Tuning an antibody Fv against a DUF1801 protein

A tryptophan in a loop, with an asparagine next to it, is the landmark of this site on a DUF1801 domain-containing protein from Cyclobacteriaceae. Around it lie a helix, several strands and a scattering of lysines and arginines.

Target sequence: MKTESSNPVLIYLDQLDHPLKPEILKIREIIFSANPDLTEHIKWNAPSFCLEGEDKITYNLSPKKDSIQLVLHRGAKKRDLPKEKLINEDSGLLKWAANDRAVIRFTSMQEILEDETKIQEIIQKWLEVA

Starting Fv: VH: QVQLQETGGGLVQPGGSMKISCVTSGFTFRNADMSWVRQSPGKGLEWVAEIGDKDDGYTTYYAPSVKGRFTVSRDDSQNMVYLQMNNLRAEDTGIYYCAQLEVIPGDDTYWGQGTTVTVSS VL: DIVLTQTPLTLPVSPGQRATISCRASQSLLYSLMFQLNWYQQKPGQPPKLLVHASDILASGVPARFSGSGSGTDFTLTIHPVEPEDFATYYCQQDLRYPITFGGGTKLEIK

Computed backbone of the complex, before any changes:
């Protein structure tokens, strides 16, 4: 993880007033543990994590939801839709929006801690192919 | 490609009822919140109703102007969303769009072409 | 309900000029550190098309001549330079809370 004295994501998180802030912070730890080469910035109104300059994982912190969503995607660039889902896994954690975009929803720290290894493995698989 | 297609509009008298439908393809419909938005020359765009997905318990929400008269519903097996409109008034006249309005990272909002409902005496 | 007031109602501009459209909310649209205000473009006979979300983030495929800004209750959409294809009606929309609401629209017209 590359850190600067004024990291915009850390400033954002320090100022964040969200009821699930501890969960958001824990998920960030899991994301970096899955791939320490990720970089981060603020995009789509939330922390977004990039590999080789492309956004791959972004929070959805919409105020109309009572949960945190972690969006696995291939960035903002328009691409041909794959014929199959990008990864094959059966954890039950992924809610697919398209073959190249899926969401993991969190509502509590207990869920995150119970599923930590599964979450990390999903992120690792995603980053290998996305 | 993402496609949304509304059907069922037409002419109806004040006090009447009408049901409009929207069939979708190209996205995972069962995981999306779905909305109806209407448009008229006098009022512009007006959000009308929304129905959440199964994980949200299919929770419904309504604009004050239609609450108690309109019912939104969905059929996930057919990728369909519906709007039952009762006790229609002249001010309900407009183009009714089916829409997926949530902006998810890496995506957009999706709208159909609309179906016209005319409430005329 | 959150009321969105757009000004002006009609904005005549010439191609190549700057257009600025305002949206004022009846209460703050802040959620955490972000403003829950979107901008849509609508051309006759078409559904609305998202241009900007969260006050200042361009939607996919939207040209860089579009930009959003603002804070709290006061927001703007800027088009510079205006191109012939930009003559349309523009709506702001909040998605902070139900009921979701739109502004009254601003028609951008050729001068």
């Amino acid at each position: 993880m590359k850190t600067e004295s004024s990291n915009p994501v850390l400033i954002y998180l320090d100022q964040l007033d969200h009821p699930l802030k501890p969960e958001i912070l824990k998920i960030r730890e899991i994301i970096f543990s899955a791939n320490p080469d990720l970089t981060e910035h603020i995009k789509w109104n939330a922390p977004s994590f990039c590999l080789e300059g492309e956004d791959k994982i972004t929070y959805n912190l919409s105020p109309k939801k009572d949960s945190i969503q972690l969006v696995l995607h291939r960035g903002a660039k328009k691409r041909d839709l794959p014929k199959e889902k990008l990864i094959n896994e059966d954890s039950g954690l992924l809610k697919w929006a398209a073959n190249d975009r899926a969401v993991i929803r969190f509502t509590s720290m207990q869920e995150i801690l119970e599923d930590e290894t599964k979450i990390q493995e999903i992120i690792q698989k995603w980053l290998e192919v996305a | 490609q993402v496609q949304l297609q509304e059907t069922g509009g037409g002419l109806v008298q004040p006090g009447g009822s009408m049901k409009i439908s929207c069939v979708t393809s190209g996205f995972t419909f069962r995981n999306a919140d779905m909305s109806w938005v209407r448009q008229s020359p006098g009022k512009g765009l007006e959000w009308v109703a929304e129905i959440g997905d199964k994980d949200d318990g299919y929770t419904t929400y309504y604009a004050p102007s239609v609450k108690g008269r309109f019912t939104v519903s969905r059929d996930d097996s057919q990728n369909m969303v519906y709007l039952q409109m009762n006790n229609l008034r002249a001010e309900d006249t407009g183009i009714y769009y089916c829409a997926q309005l949530e902006v998810i990272p890496g995506d957009d909002t999706y709208w159909g072409q609309g179906t016209t409902v005319t409430v005329s005496s | 309900d959150i009321v969105l007031t757009q000004t002006p109602l009609t904005l005549p501009v010439s191609p190549g000029q700057r257009a600025t459209i305002s949206c004022r909310a009846s209460q703050s649209l802040l959620y955490s550190l972000m403003f829950q205000l979107n901008w849509y473009q609508q051309k006759p006979g078409q559904p609305p098309k998202l241009l900007v979300h969260a006050s200042d983030i361009l939607a996919s495929g939207v040209p860089a001549r579009f930009s959003g800004s603002g804070s709290g209750t006061d927001f703007t959409l800027t088009i510079h330079p205006v191109e012939p294809e930009d003559f349309a009606t523009y709506y702001c929309q909040q998605d902070l809370r139900y009921p979701i609401t739109f502004g009254g629209g601003t028609k951008l017209e050729i001068k």

Numbering is sequential along each chain and follows no antibody scheme. All structures are computed, and every verdict on binding comes from a predicted interface, with nothing measured. Each step is compared with the reference, the best design up to that point.

Step 1 changes light-chain Tyr31 to Asn and Ser32 to Gly. The tyrosine rests against target Leu61, Ser62 and Pro63, while the serine grazes Leu16. Predicted binding is weaker. No reliable pose emerges, so lost packing and a floppier loop are only possible explanations.

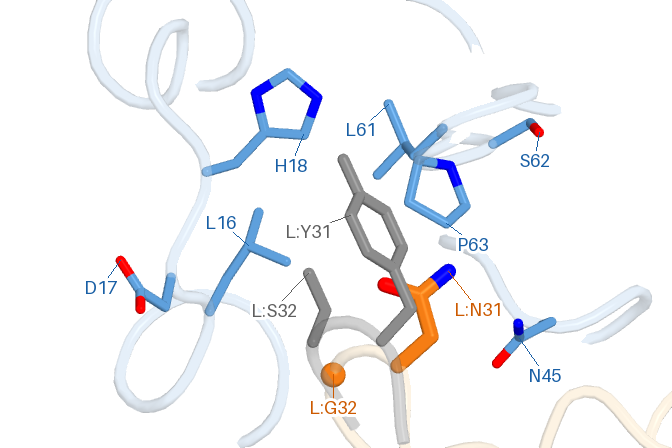
Light-chain Tyr31 to Asn and Ser32 to Gly near target Leu16 and Leu61 to Pro63, with old side chains gray, new ones orange and target residues blue. Only one of the repeated predictions is pictured each time, with dashes for its possible hydrogen bonds; the text counts only contacts that most of the models share.

Step 2 takes light-chain Ile100 to Leu, at a position just within reach of target Lys64. Predicted binding is about the same, and the reference stays. Leucine makes equally faint contact, which suggests that branching matters little here.

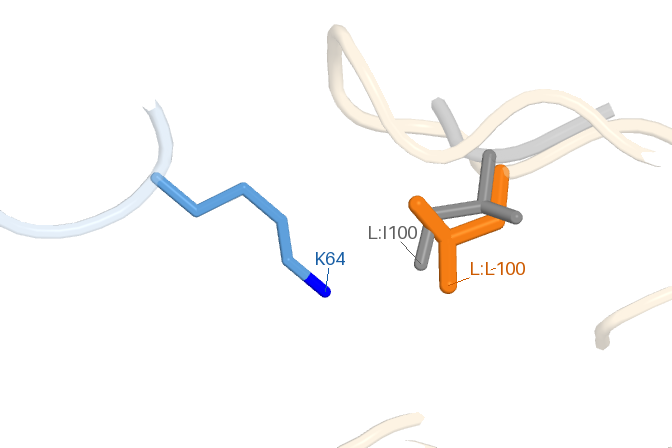
Light-chain Ile100 to Leu beside target Lys64.

In step 3, heavy-chain Asp55 to Trp replaces a salt-bridge partner of target Lys95. The modelled interface deteriorates. The complex cannot be placed with confidence, but trading a complementary charge for a bulky neutral ring is a plausible cause.

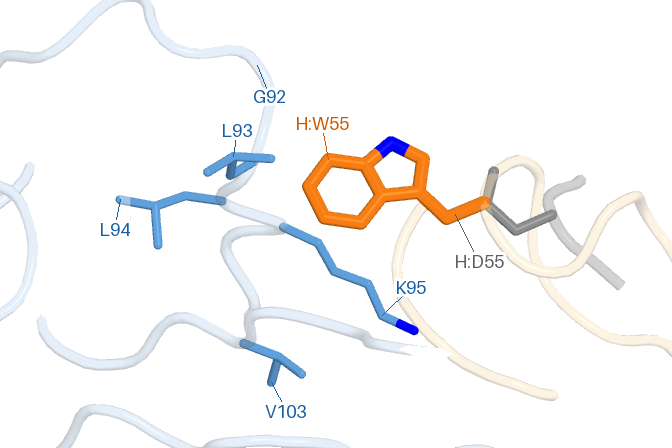
Heavy-chain Asp55 to Trp near target Leu93, Leu94, Lys95 and Val103.

Step 4 is light-chain Phe35 to Leu, where the ring only brushes target Asn45. The modelled interface holds level, and the replacement is not kept. Leucine brushes the same residue, so the ring seems to contribute little.

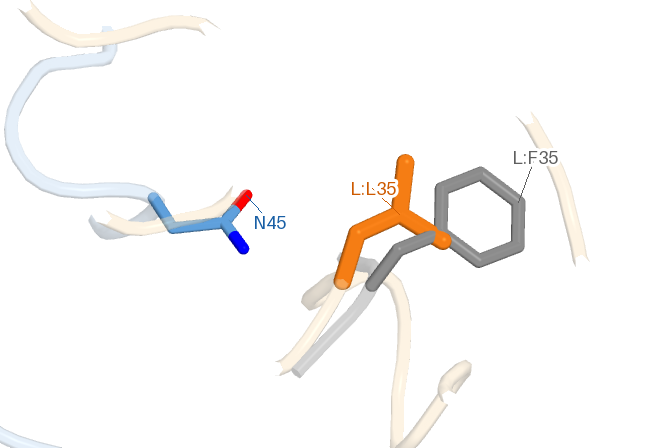
Light-chain Phe35 to Leu beside target Asn45.

Step 5 combines heavy-chain Asp53 to Ile and Asp55 to Leu with light-chain Tyr31 to Val. Both aspartates pair with target Lys95, and the tyrosine covers Leu61 to Pro63. Predicted binding comes out weaker, without a trustworthy pose. Leaving the lysine without its acidic partners probably hurts, though the valine may share the blame.

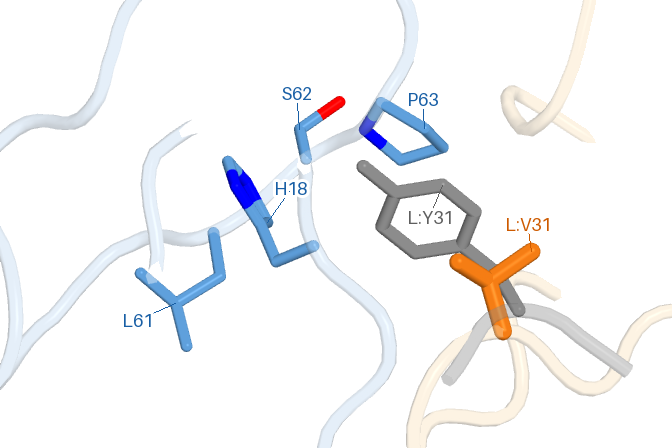
Light-chain Tyr31 to Val near target His18, Leu61, Ser62 and Pro63.

Step 6 tries heavy-chain Asp55 to Gln, again at the salt bridge with target Lys95. The modelled interface deteriorates. Glutamine lies against target Arg105, which also pairs with heavy-chain Asp56, but the link to Lys95 is gone. Since a polar amide falls short too, the negative charge itself appears to matter.

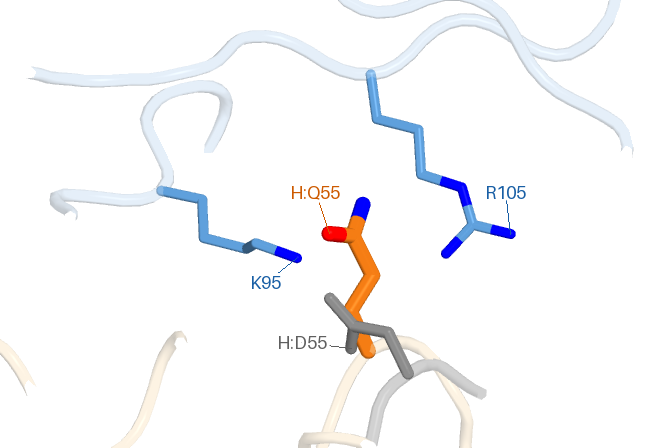
Heavy-chain Asp55 to Gln with target Lys95 and Arg105.

Step 7 changes light-chain Tyr31 to Leu and Met34 to Ser. The tyrosine sits on target Leu61 to Pro63, the methionine on Ile42 and Asn45. Predicted binding is stronger, and this becomes the reference. Leucine lightly touches target Tyr12, Leu16, Asn45, Leu61 and Pro63, while serine stays against Asn45. Heavy-chain Asp56 and Tyr61 now meet target Lys65, although heavy-chain CDR3 gives up some packing. Smaller side chains may let the light-chain loop settle better, but neither replacement can be credited alone.

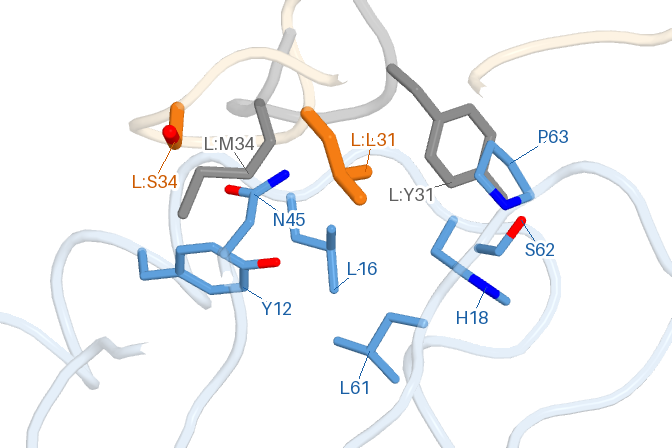
Light-chain Tyr31 to Leu and Met34 to Ser among target Tyr12, Leu16, Asn45 and Leu61 to Pro63.

Step 8 brings heavy-chain Pro105 to Gln together with light-chain Gln36 to Tyr and Leu96 to Trp. Beforehand, the proline contacts target Val71 and His73, the glutamine hydrogen-bonds to Asn45, and the leucine leans on Pro63. The modelled interface improves, and all three carry forward.

Heavy-chain Gln105 keeps the proline's packing, adds target Trp44, and hydrogen-bonds to His73 and Arg101, which proline's side chain cannot do. Light-chain Tyr36 covers target Ser62 and Pro63, while Trp96 lies on Pro63 and forms a backbone hydrogen bond with Lys64. Aromatic rings generally stack well on proline, so both regions may contribute.

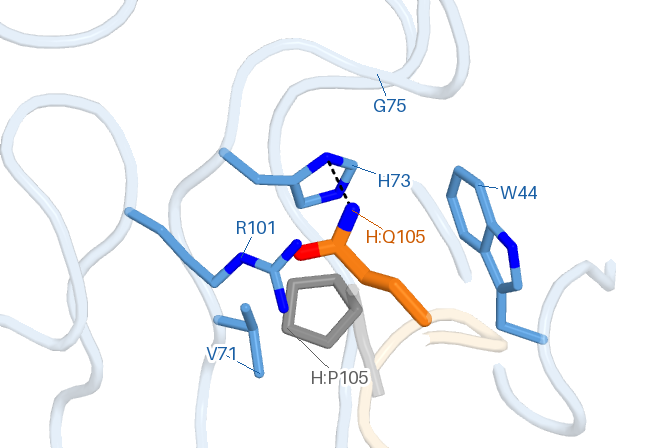
Heavy-chain Pro105 to Gln among target Trp44, Val71, His73 and Arg101.

Step 9 is heavy-chain Asn31 to Trp. The asparagine touches target Lys95 and hydrogen-bonds to the backbone of Trp96. Predicted binding is stronger, giving a new reference. Tryptophan gives up the hydrogen bond and stays on Lys95. A broad ring against the lysine's hydrocarbon stem may be worth more, though the contacts alone do not show why.

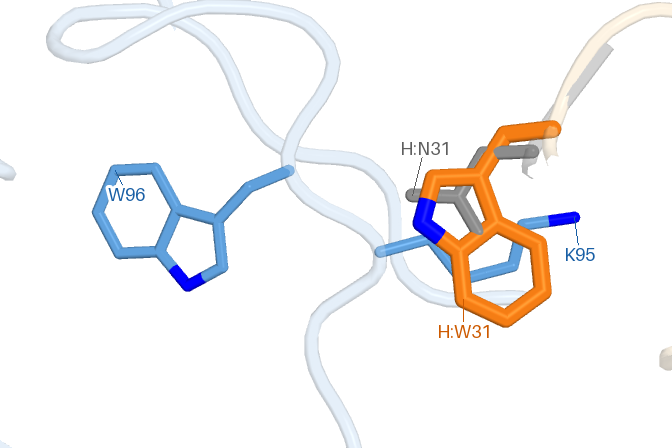
Heavy-chain Asn31 to Trp beside target Lys95 and Trp96.

Step 10 changes heavy-chain Asp107 to Ser, light-chain Ser34 to Asp and light-chain Trp96 to Met. In the reference, Asp107 pairs with target Arg101, Ser34 hydrogen-bonds to both side chain and backbone of Asn45, and Trp96 engages Pro63 and Lys64. The modelled interface deteriorates sharply. The new serine has no stable partner, methionine only skims the target, and aspartate hydrogen-bonds to target Tyr12 in place of Asn45. Any of these losses could contribute.

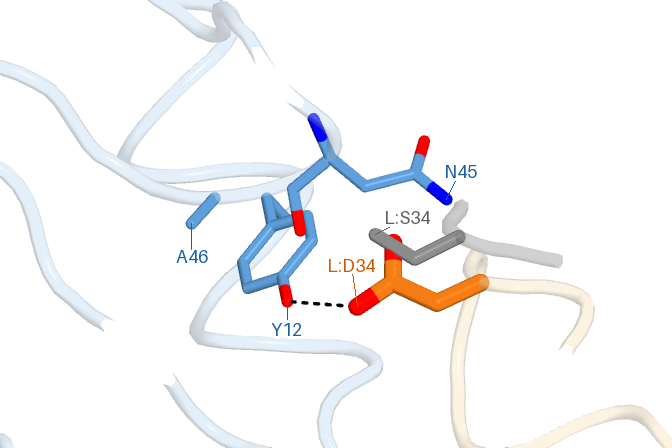
Light-chain Ser34 to Asp near target Tyr12, Asn45 and Ala46.

Step 11 takes light-chain Tyr36 to Val, removing the ring over target Ser62 and Pro63. Predicted binding is weaker. Valine reaches only Pro63, and light-chain Ser34 loses its bond to the target's Asn45 backbone. The larger ring probably both covers this patch and steadies its own loop.

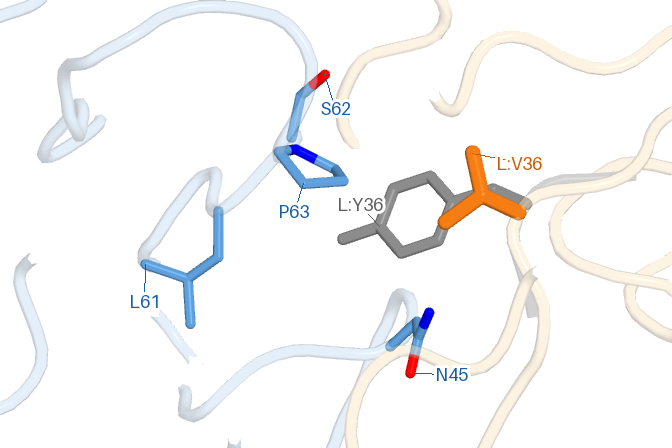
Light-chain Tyr36 to Val near target Asn45 and Leu61 to Pro63.

Step 12 pairs heavy-chain Glu102 to Gln with light-chain Tyr36 to Lys. The glutamate hydrogen-bonds to target Asn60, and the tyrosine lies across Ser62 and Pro63. Predicted binding is much weaker. Glutamine makes no lasting contact, and lysine scarcely reaches Asn60. Besides losing the ring, the pair makes the binder more positive, which likely suits this basic surface poorly.

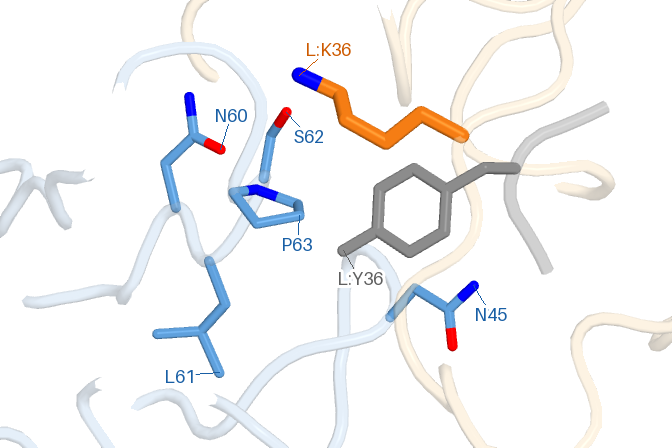
Light-chain Tyr36 to Lys near target Asn45 and Asn60 to Pro63.

Step 13 makes light-chain Ser34 to Asp and Asp95 to Ser. The serine hydrogen-bonds to target Asn45, and the aspartate forms a salt bridge with Lys64. The modelled interface deteriorates severely. Asp34 touches Asn45 without hydrogen bonding, Ser95 loses the charge pair, and heavy-chain Gln105 and Asp107 let go of target Arg101. Both Asp34 variants lose the Asn45 bonds, suggesting a need for serine's hydroxyl, although neither tests that alone.

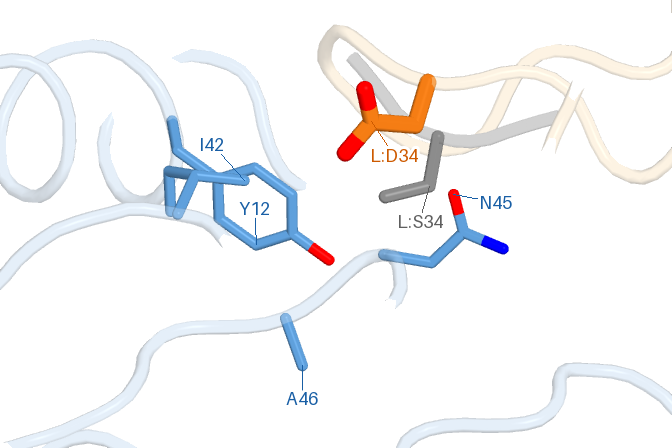
Light-chain Ser34 to Asp among target Tyr12, Ile42, Asn45 and Ala46.

Step 14 is heavy-chain Asp56 to Glu with light-chain Ser32 to Arg. The aspartate bridges target Lys65 and Arg105, while the serine nestles against Tyr12, Gln15 and Leu16, bonding to the Tyr12 backbone. Predicted binding is far weaker. Glutamate retains only Lys65, and arginine only Gln15. Both longer side chains may overshoot their partners.

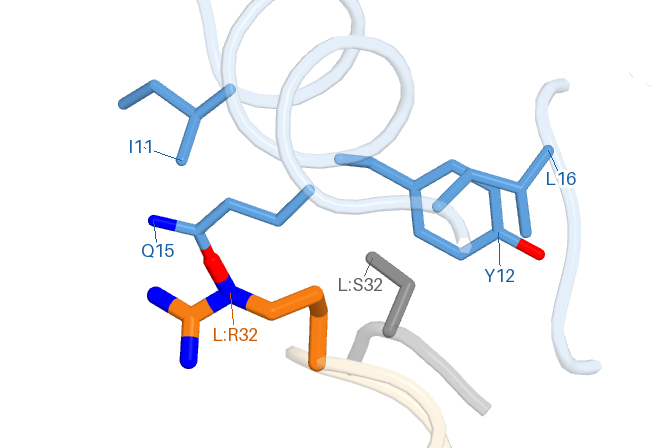
Light-chain Ser32 to Arg beside target Ile11, Tyr12, Gln15 and Leu16.

Step 15 changes light-chain Leu31 to Phe, where the leucine now rests on target Leu16. The modelled interface deteriorates greatly. The ring moves toward target His18, Pro19, Ser62 and Pro63, and the heavy-chain links from Asp55 to target Arg105 and from Ile104 to target Arg101 disappear. Despite touching more residues, the ring may nudge the whole Fv out of register.

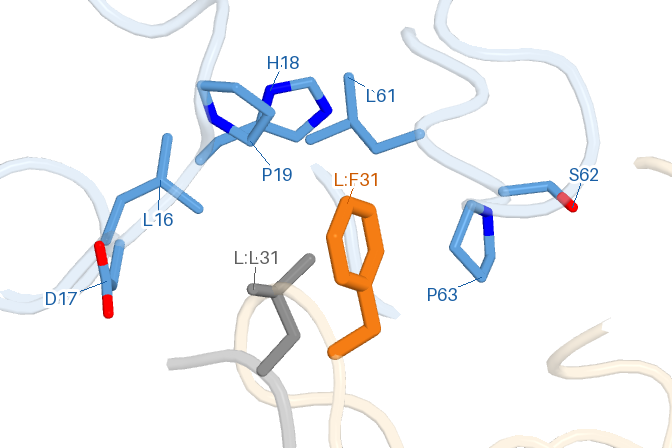
Light-chain Leu31 to Phe among target Leu16, His18, Pro19, Ser62 and Pro63.

The best design overall is the one from step 9, with a confidently modelled interface and much stronger predicted binding than the start. It carries heavy-chain Asn31 to Trp and Pro105 to Gln, plus light-chain Tyr31 to Leu, Met34 to Ser, Gln36 to Tyr and Leu96 to Trp.

Final Fv: VH: QVQLQETGGGLVQPGGSMKISCVTSGFTFRWADMSWVRQSPGKGLEWVAEIGDKDDGYTTYYAPSVKGRFTVSRDDSQNMVYLQMNNLRAEDTGIYYCAQLEVIQGDDTYWGQGTTVTVSS VL: DIVLTQTPLTLPVSPGQRATISCRASQSLLLSLSFYLNWYQQKPGQPPKLLVHASDILASGVPARFSGSGSGTDFTLTIHPVEPEDFATYYCQQDWRYPITFGGGTKLEIK

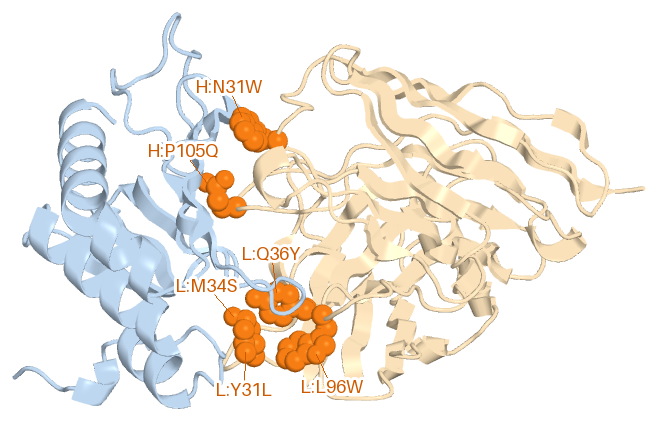
The final complex, with the target pale blue, the binder pale orange and side chains that differ from the start as orange spheres.

The predictions favor a binder that meets this target's positive charges with acids: heavy-chain Asp53 and Asp55 for target Lys95, Asp33 and Asp56 for Lys65, Asp55 and Asp56 for Arg105, Asp107 for Arg101, and light-chain Asp95 for Lys64. They also favor aromatic cover, with heavy-chain Trp31 on target Lys95 and light-chain Tyr36 and Trp96 on Pro63. Polar heavy-chain Gln105 serves target Trp44, His73 and Arg101, and Glu102 serves Asn60. Light-chain CDR1 fares best with Leu31 against target Leu16 and small serines at 32 and 34, bonding to Tyr12 and Asn45.

The clearest things to avoid, each tested alone, are neutralizing heavy-chain Asp55, shrinking light-chain Tyr36 and putting a ring back at light-chain 31. Combined replacements also argue against long or charged side chains at light-chain 32 and 34, and against giving up the other acids.